User: The target is an Asp23/Gls24 family envelope stress response protein from Dialister.

Target sequence: MSQDESVTIVPEEEVYEKIEKAVLALPEVSHFTADGYQEMISGISQAFGFRGHKGLLLRRSRKKGIKVYMSLALHKGCRVNETARYIQMVVRNLLLSLTDETIYGIDVTITDIVD

Starting binder: DNYGGNPNVEISAEFEAPGVLRITFRSKNLRYVDRQLREFRELAEFVERVNERRGTSFEVEVKRSGKRVDLVLRGKSDKAVEDVYQDFLFQ

Structure prediction before any mutation:
């Protein structure tokens, strides 16, 4: 079998948009927040936090593949820990449907609980 | 299950090797940490039942260090590990 697209590379902006859509579709999720990853990745996230994709950062390298960082506010009444892990699984499954790249990590930070 | 205040929950999920998933949980709020430790122990019990019923050999290790809890889930493949974890989440 010969397929030039055995490793599917999707444009970064499409990946961002699809992740945002899938995560915001979850009833437990209120919105993305900018606060959660500031110290660990603040030098990078400031370039994207207000003009690109607030609370969502995709890191991509040919060596490692893809890692996603998300910072979110959730609605009252949900099980925070379980919801955060479910979000990880949703995003991982989405990425696996979009690309053959390695997904080496998914990080979720929950910064706020809101109405 | 919301314990009030800022949850400040950070959870990382990463495959350290094929079929080896590490989930790292951290929070400044010890009630969230305590709940996560309990849930990881429930997952370990769930995995033991799966092994008994299906003849599988998944392994689960759980360790707490202060405000951090780690779970390591080992199976035959990334997919096998993901499937059993997803089964737990939806039980």
């Amino acid at each position: 079998m010969s397929q030039d697209e055995s490793v599917t590379i999707v444009p970064e902006e499409e990946v961002y948009e699809k992740i945002e859509k899938a995560v915001l579709a979850l009833p437990e999720v209120s919105h993305f927040t900018a606060d959660g990853y500031q110290e660990m990745i603040s030098g990078i996230s400031q370039a994207f936090g207000f003009r690109g994709h607030k609370g969502l950062l995709l890191r991509r390298s040919r060596k490692k593949g893809i890692k996603v960082y998300m910072s979110l506010a959730l609605h009252k009444g949900c099980r925070v820990n379980e919801t955060a892990r479910y979000i990880q699984m949703v995003v991982r499954n989405l990425l696996l449907s979009l690309t053959d790249e390695t997904i080496y990590g998914i990080d979720v930070t929950i910064t706020d609980i809101v109405d | 299950d919301n314990y009030g205040g800022n949850p400040n929950v950070e959870i990382s999920a990463e495959f350290e090797a094929p079929g080896v998933l590490r989930i790292t949980f951290r929070s400044k709020n010890l009630r969230y940490v305590d709940r996560q430790l309990r849930e990881f122990r429930e997952l370990a019990e769930f995995v033991e039942r799966v092994n008994e019923r299906r003849g599988t050999s998944f392994e689960v290790e759980v360790k707490r260090s202060g405000k951090r809890v780690d779970l390591v889930l080992r199976g035959k493949s990334d997919k096998a590990v993901e499937d059993v974890y997803q089964d737990f989440l939806f039980q």

Advisor: All structures and binding outcomes here are computed predictions, not experimental measurements.

User: Consider A13->E in the binder. Does it raise, lower, or preserve binding?

Advisor: It raises predicted binding and is carried forward. Position 13, on the binder's first strand, keeps its backbone hydrogen bond with target I106 and adds a salt bridge to target R92. That charge pairing probably outweighs the hydrogen bonds binder N2 loses to target G77 and C78.

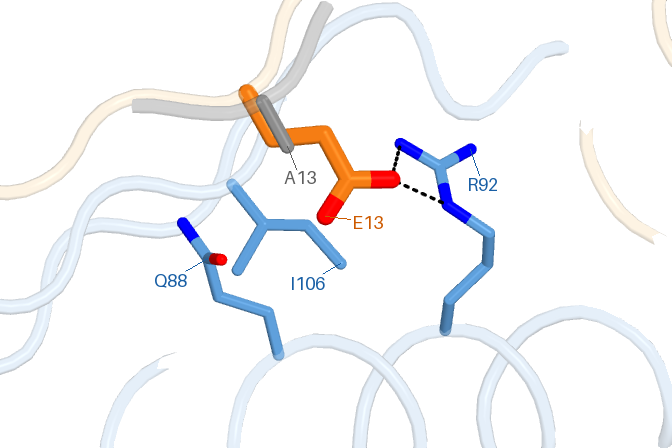
A13->E beside target Q88, R92 and I106, with the old side chain gray, the new one orange and target residues blue. The close-ups each come from a single predicted structure, whose polar contacts are dashed; the text follows the consensus of the predictions, so the two can differ.

User: Is binding enhanced by the I11->Y candidate?

Advisor: No, predicted binding is greatly diminished. On the first strand, I11 rests against target R85, Q88 and V108. Tyrosine keeps the backbone pairing with V108, but its packing shifts from V108 to target A84, and the backbone hydrogen bond to Q88 disappears. The ring is probably too bulky here.

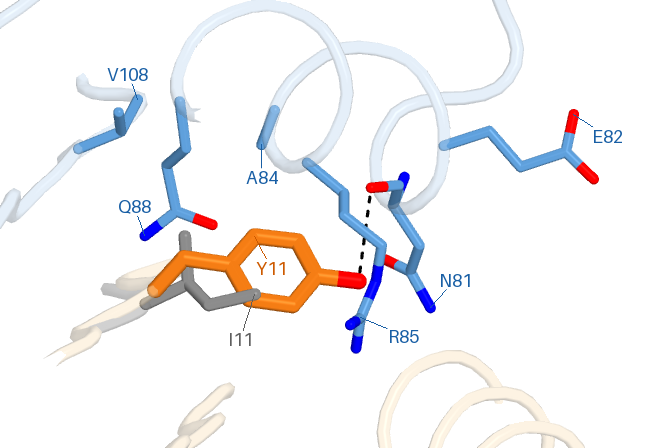
I11->Y among target A84, R85, Q88 and V108.

User: If Q36->H were the only difference from the best design so far, would binding remain the same?

Advisor: No, it is predicted to fall sharply. Q36, on the binder's first helix, hydrogen-bonds to target N81 and R85. The histidine candidate cannot be placed reliably on the target; perhaps its rigid ring cannot reproduce glutamine's bonding geometry.

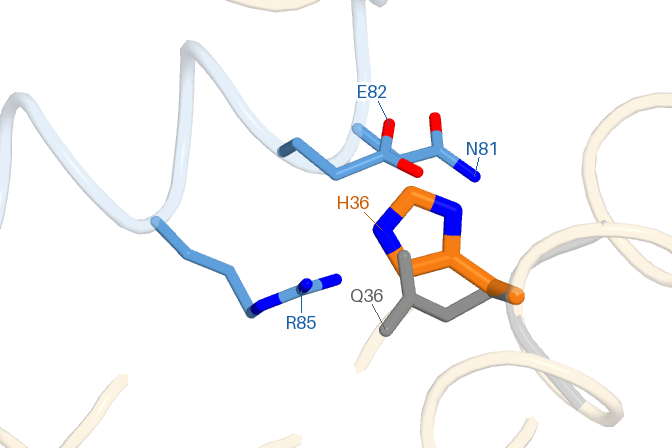
Q36->H overlaid on the earlier design's pose, near target N81, E82 and R85.

User: Before I order P7->T, does it hurt binding?

Advisor: No, it is essentially neutral in the prediction. The loop proline touches target V80, I110, D112 and I113, while threonine retains only I113, so the wider contact seems dispensable. P7 stays.

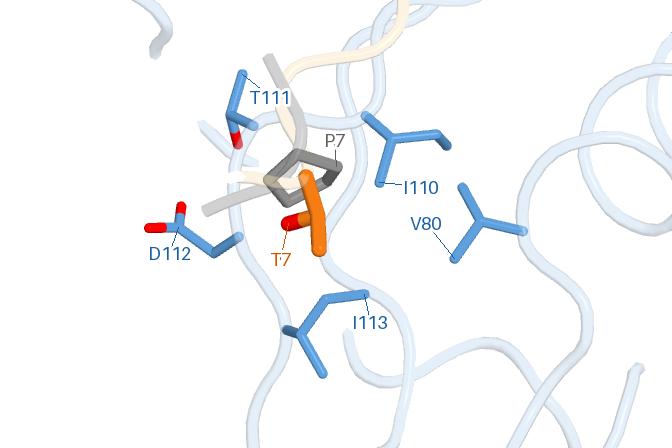
P7->T near target V80, I110, D112 and I113.

User: Consider Q36->R. Does binding rise, fall, or hold?

Advisor: Predicted binding falls steeply, and no dependable bound arrangement emerges. Glutamine's neutral amide bonds with target N81 and R85, whereas arginine is longer and may repel R85. Taken with histidine, this suggests a need for glutamine's particular size and hydrogen bonding.

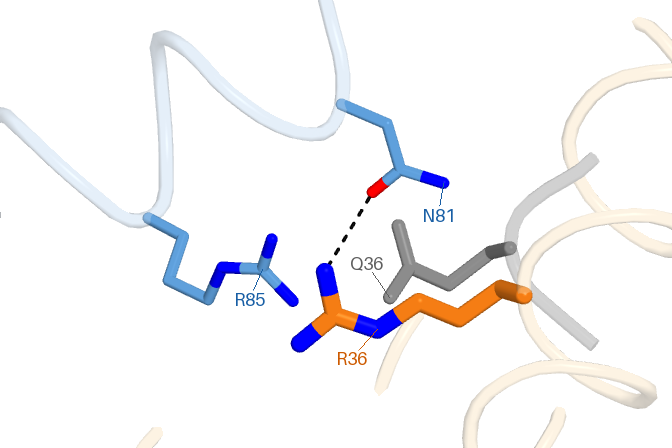
Q36->R beside target N81 and R85.

User: Does the E13->V replacement enhance binding?

Advisor: No, modelled binding is much weaker, with the new contacts too uncertain to read. Valine cannot form the salt bridge to target R92, but alanine lacks it too and still docks. Valine's branching may also disturb the backbone pairing with target I106.

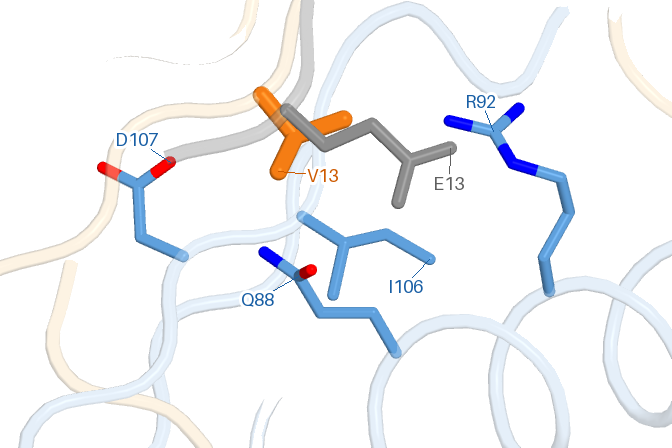
E13->V overlaid on the earlier design's pose, near target Q88, R92, I106 and D107.

User: With Y32->I as the only change, would binding stay the same?

Advisor: No, a large decrease is predicted. Y32, on the first helix, lies against target V80, and its backbone hydrogen-bonds to target N81. Isoleucine loses both interactions and merely grazes N81, suggesting that the ring's reach helps seat this helix.

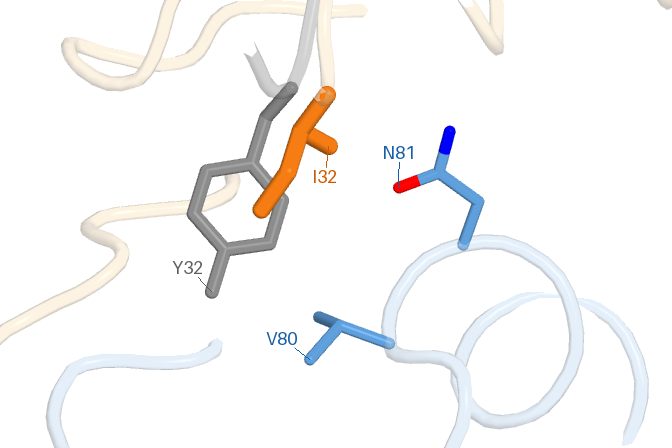
Y32->I beside target V80 and N81.

User: Before Y85->Q goes on the order sheet, does binding suffer?

Advisor: No, it is predicted to help, and it joins E13 in the best design so far. On the binder's second helix, tyrosine both presses against target R85 and hydrogen-bonds to it. Glutamine keeps just the hydrogen bond, while binder E13 gains a salt bridge to R85. The smaller side chain may give that arginine room to reach E13.

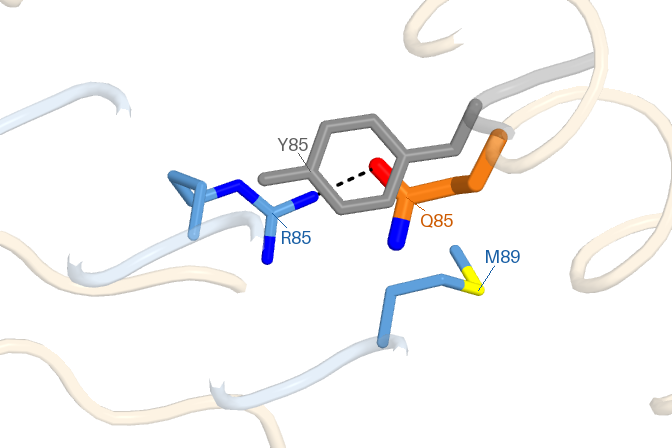
Binder Y85->Q near target R85 and M89.

User: Consider E82->L in the binder. Does it raise, lower, or preserve binding?

Advisor: It raises computed binding and is kept. This second-helix position gives up its salt bridge to target R92 but still sits against it, and binder F90 gains contact with target M89. Leucine plausibly suits the arginine's hydrocarbon stem, with binder E13 already answering the charge.

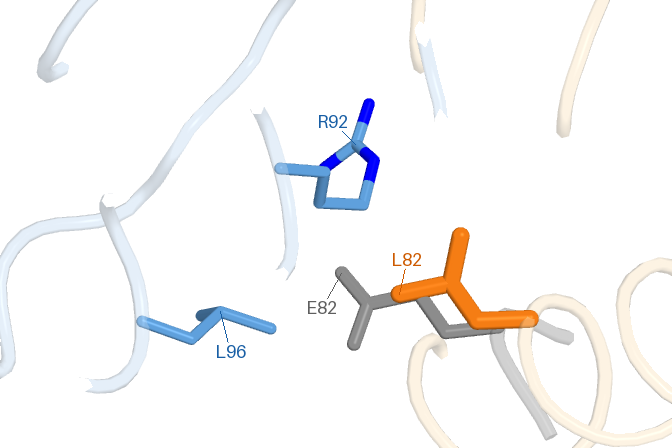
Binder E82->L near target R92 and L96.

User: Is binding enhanced by L43->K?

Advisor: No, predicted binding is essentially unaltered, so L43 stays. This first-helix leucine only brushes target R85. Lysine puts a positive charge near that arginine at no evident cost, perhaps because the position is peripheral.

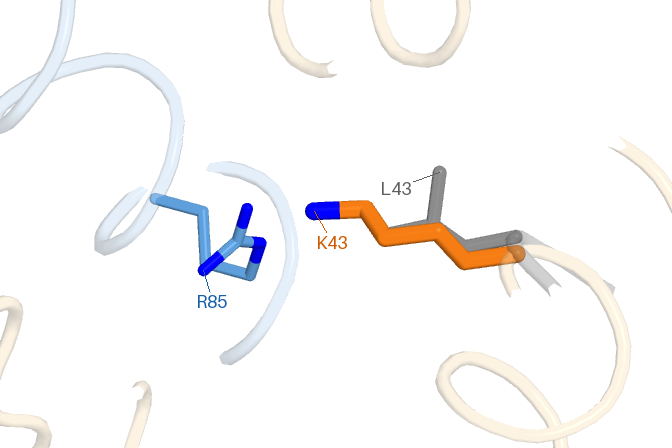
L43->K beside target R85.

User: If I11->V were the only difference, would binding remain the same?

Advisor: Yes, it is expected to stay about level, and I11 is retained. Valine loses side-chain contact with target R85 and V108 but still touches target Q88, and the backbone hydrogen bonds to Q88 and V108 survive. The site apparently tolerates a smaller aliphatic residue far better than tyrosine.

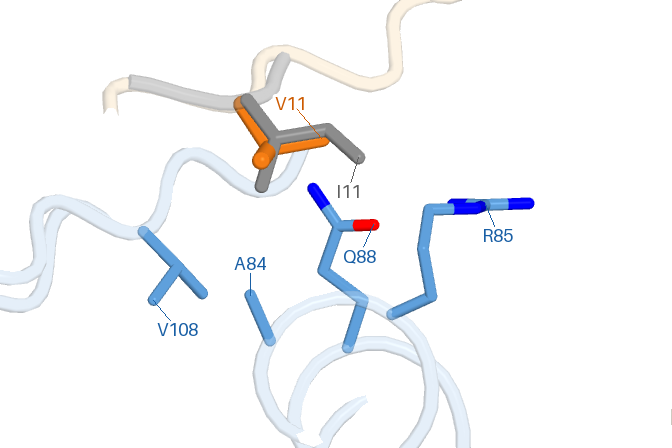
I11->V among target A84, R85, Q88 and V108.

User: Before I order V62->I, tell me: does it hurt binding?

Advisor: No, the prediction is essentially neutral. Neither residue makes lasting contact with the target from this spot on the third strand, and V62 stays.

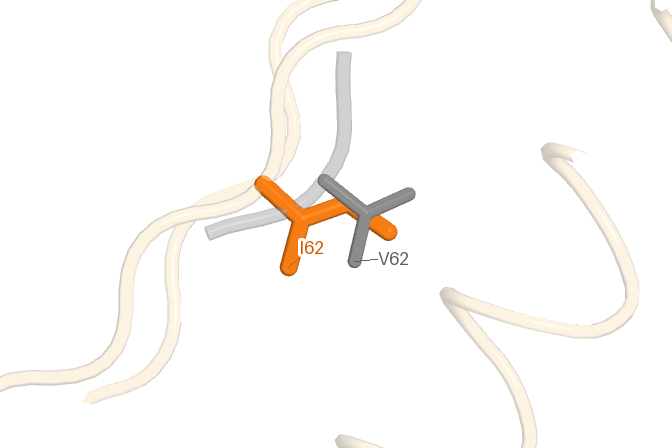
V62->I, with no target residue near enough to draw.

User: Take R35->L. Does it strengthen, weaken, or preserve binding?

Advisor: It preserves predicted binding and is not adopted. On the first helix, R35 forms a salt bridge with target E82 but sits near the positive target R79. Leucine only skims target N81, so losing an attraction and a repulsion together may cancel out.

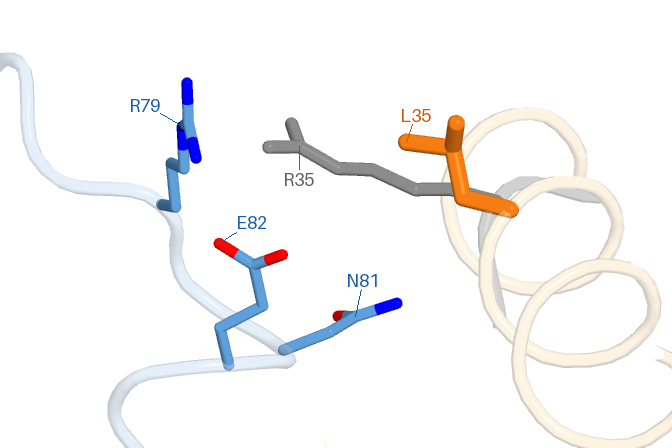
R35->L near target R79, N81 and E82.

User: Does the N6->V candidate bind better?

Advisor: No, modelled binding hardly changes, so N6 remains. The loop asparagine lightly touches target T111, and valine adds only a glancing contact with target D112.

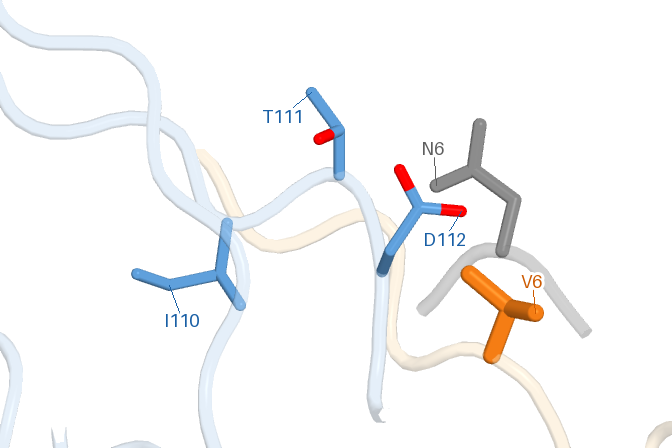
N6->V near target I110, T111 and D112.

User: With G5->A alone, would binding hold steady?

Advisor: Yes, it is predicted to. Neither glycine nor alanine engages the target consistently from this loop, and G5 stays.

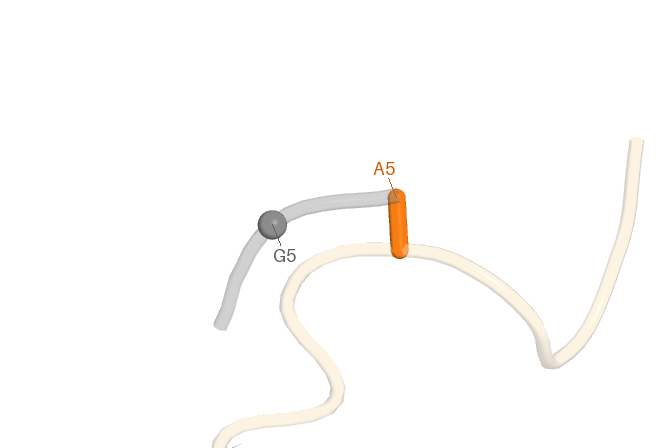
G5->A, with no target residue within drawing range.

User: Before I add E10->M to the order, does it harm binding?

Advisor: No, its computed effect is negligible, and E10 stays. This first-strand glutamate makes marginal contact with target V108 and T109. Methionine also reaches target M40, but just as faintly.

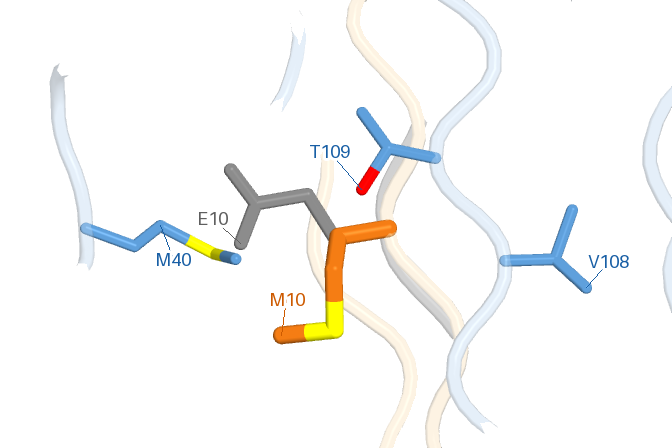
E10->M near target M40, V108 and T109.

User: Which design comes out best overall?

Advisor: The one combining A13->E, Y85->Q and E82->L. It is predicted to bind far better than the start, with a confidently modelled interface.

Its sequence: DNYGGNPNVEISEEFEAPGVLRITFRSKNLRYVDRQLREFRELAEFVERVNERRGTSFEVEVKRSGKRVDLVLRGKSDKAVLDVQQDFLFQ

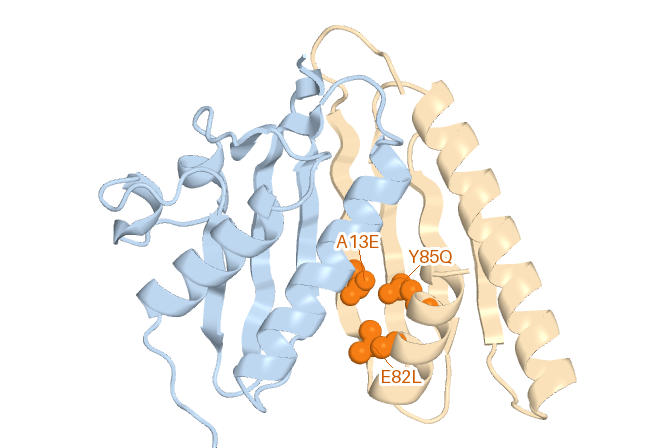
The whole complex, with the target pale blue, the binder pale orange and the side chains from A13->E, E82->L and Y85->Q as orange spheres.

User: What does this target want from a binder?

Advisor: The predictions favor a binder strand, spanning positions 8 to 15, whose backbone pairs with target I110, V108, I106 and Y104. Along it, they favor a compact aliphatic residue at 11, isoleucine or valine, and glutamate at 13 to meet target R92.

Against the target's helical face, they favor tyrosine at binder position 32 for target V80, glutamine at 36 for target N81, leucine at 82 for target R92 and glutamine at 85 for target R85. Binder E14 and E39 also form modelled salt bridges with target K67 and R85, respectively, though no candidate tests their importance.

The replacements to avoid, by these predictions, are tyrosine at 11, valine at 13, isoleucine at 32, and histidine or arginine at 36. Binder positions 5, 6, 7, 10, 35, 43 and 62 look more forgiving, each on the evidence of a single replacement.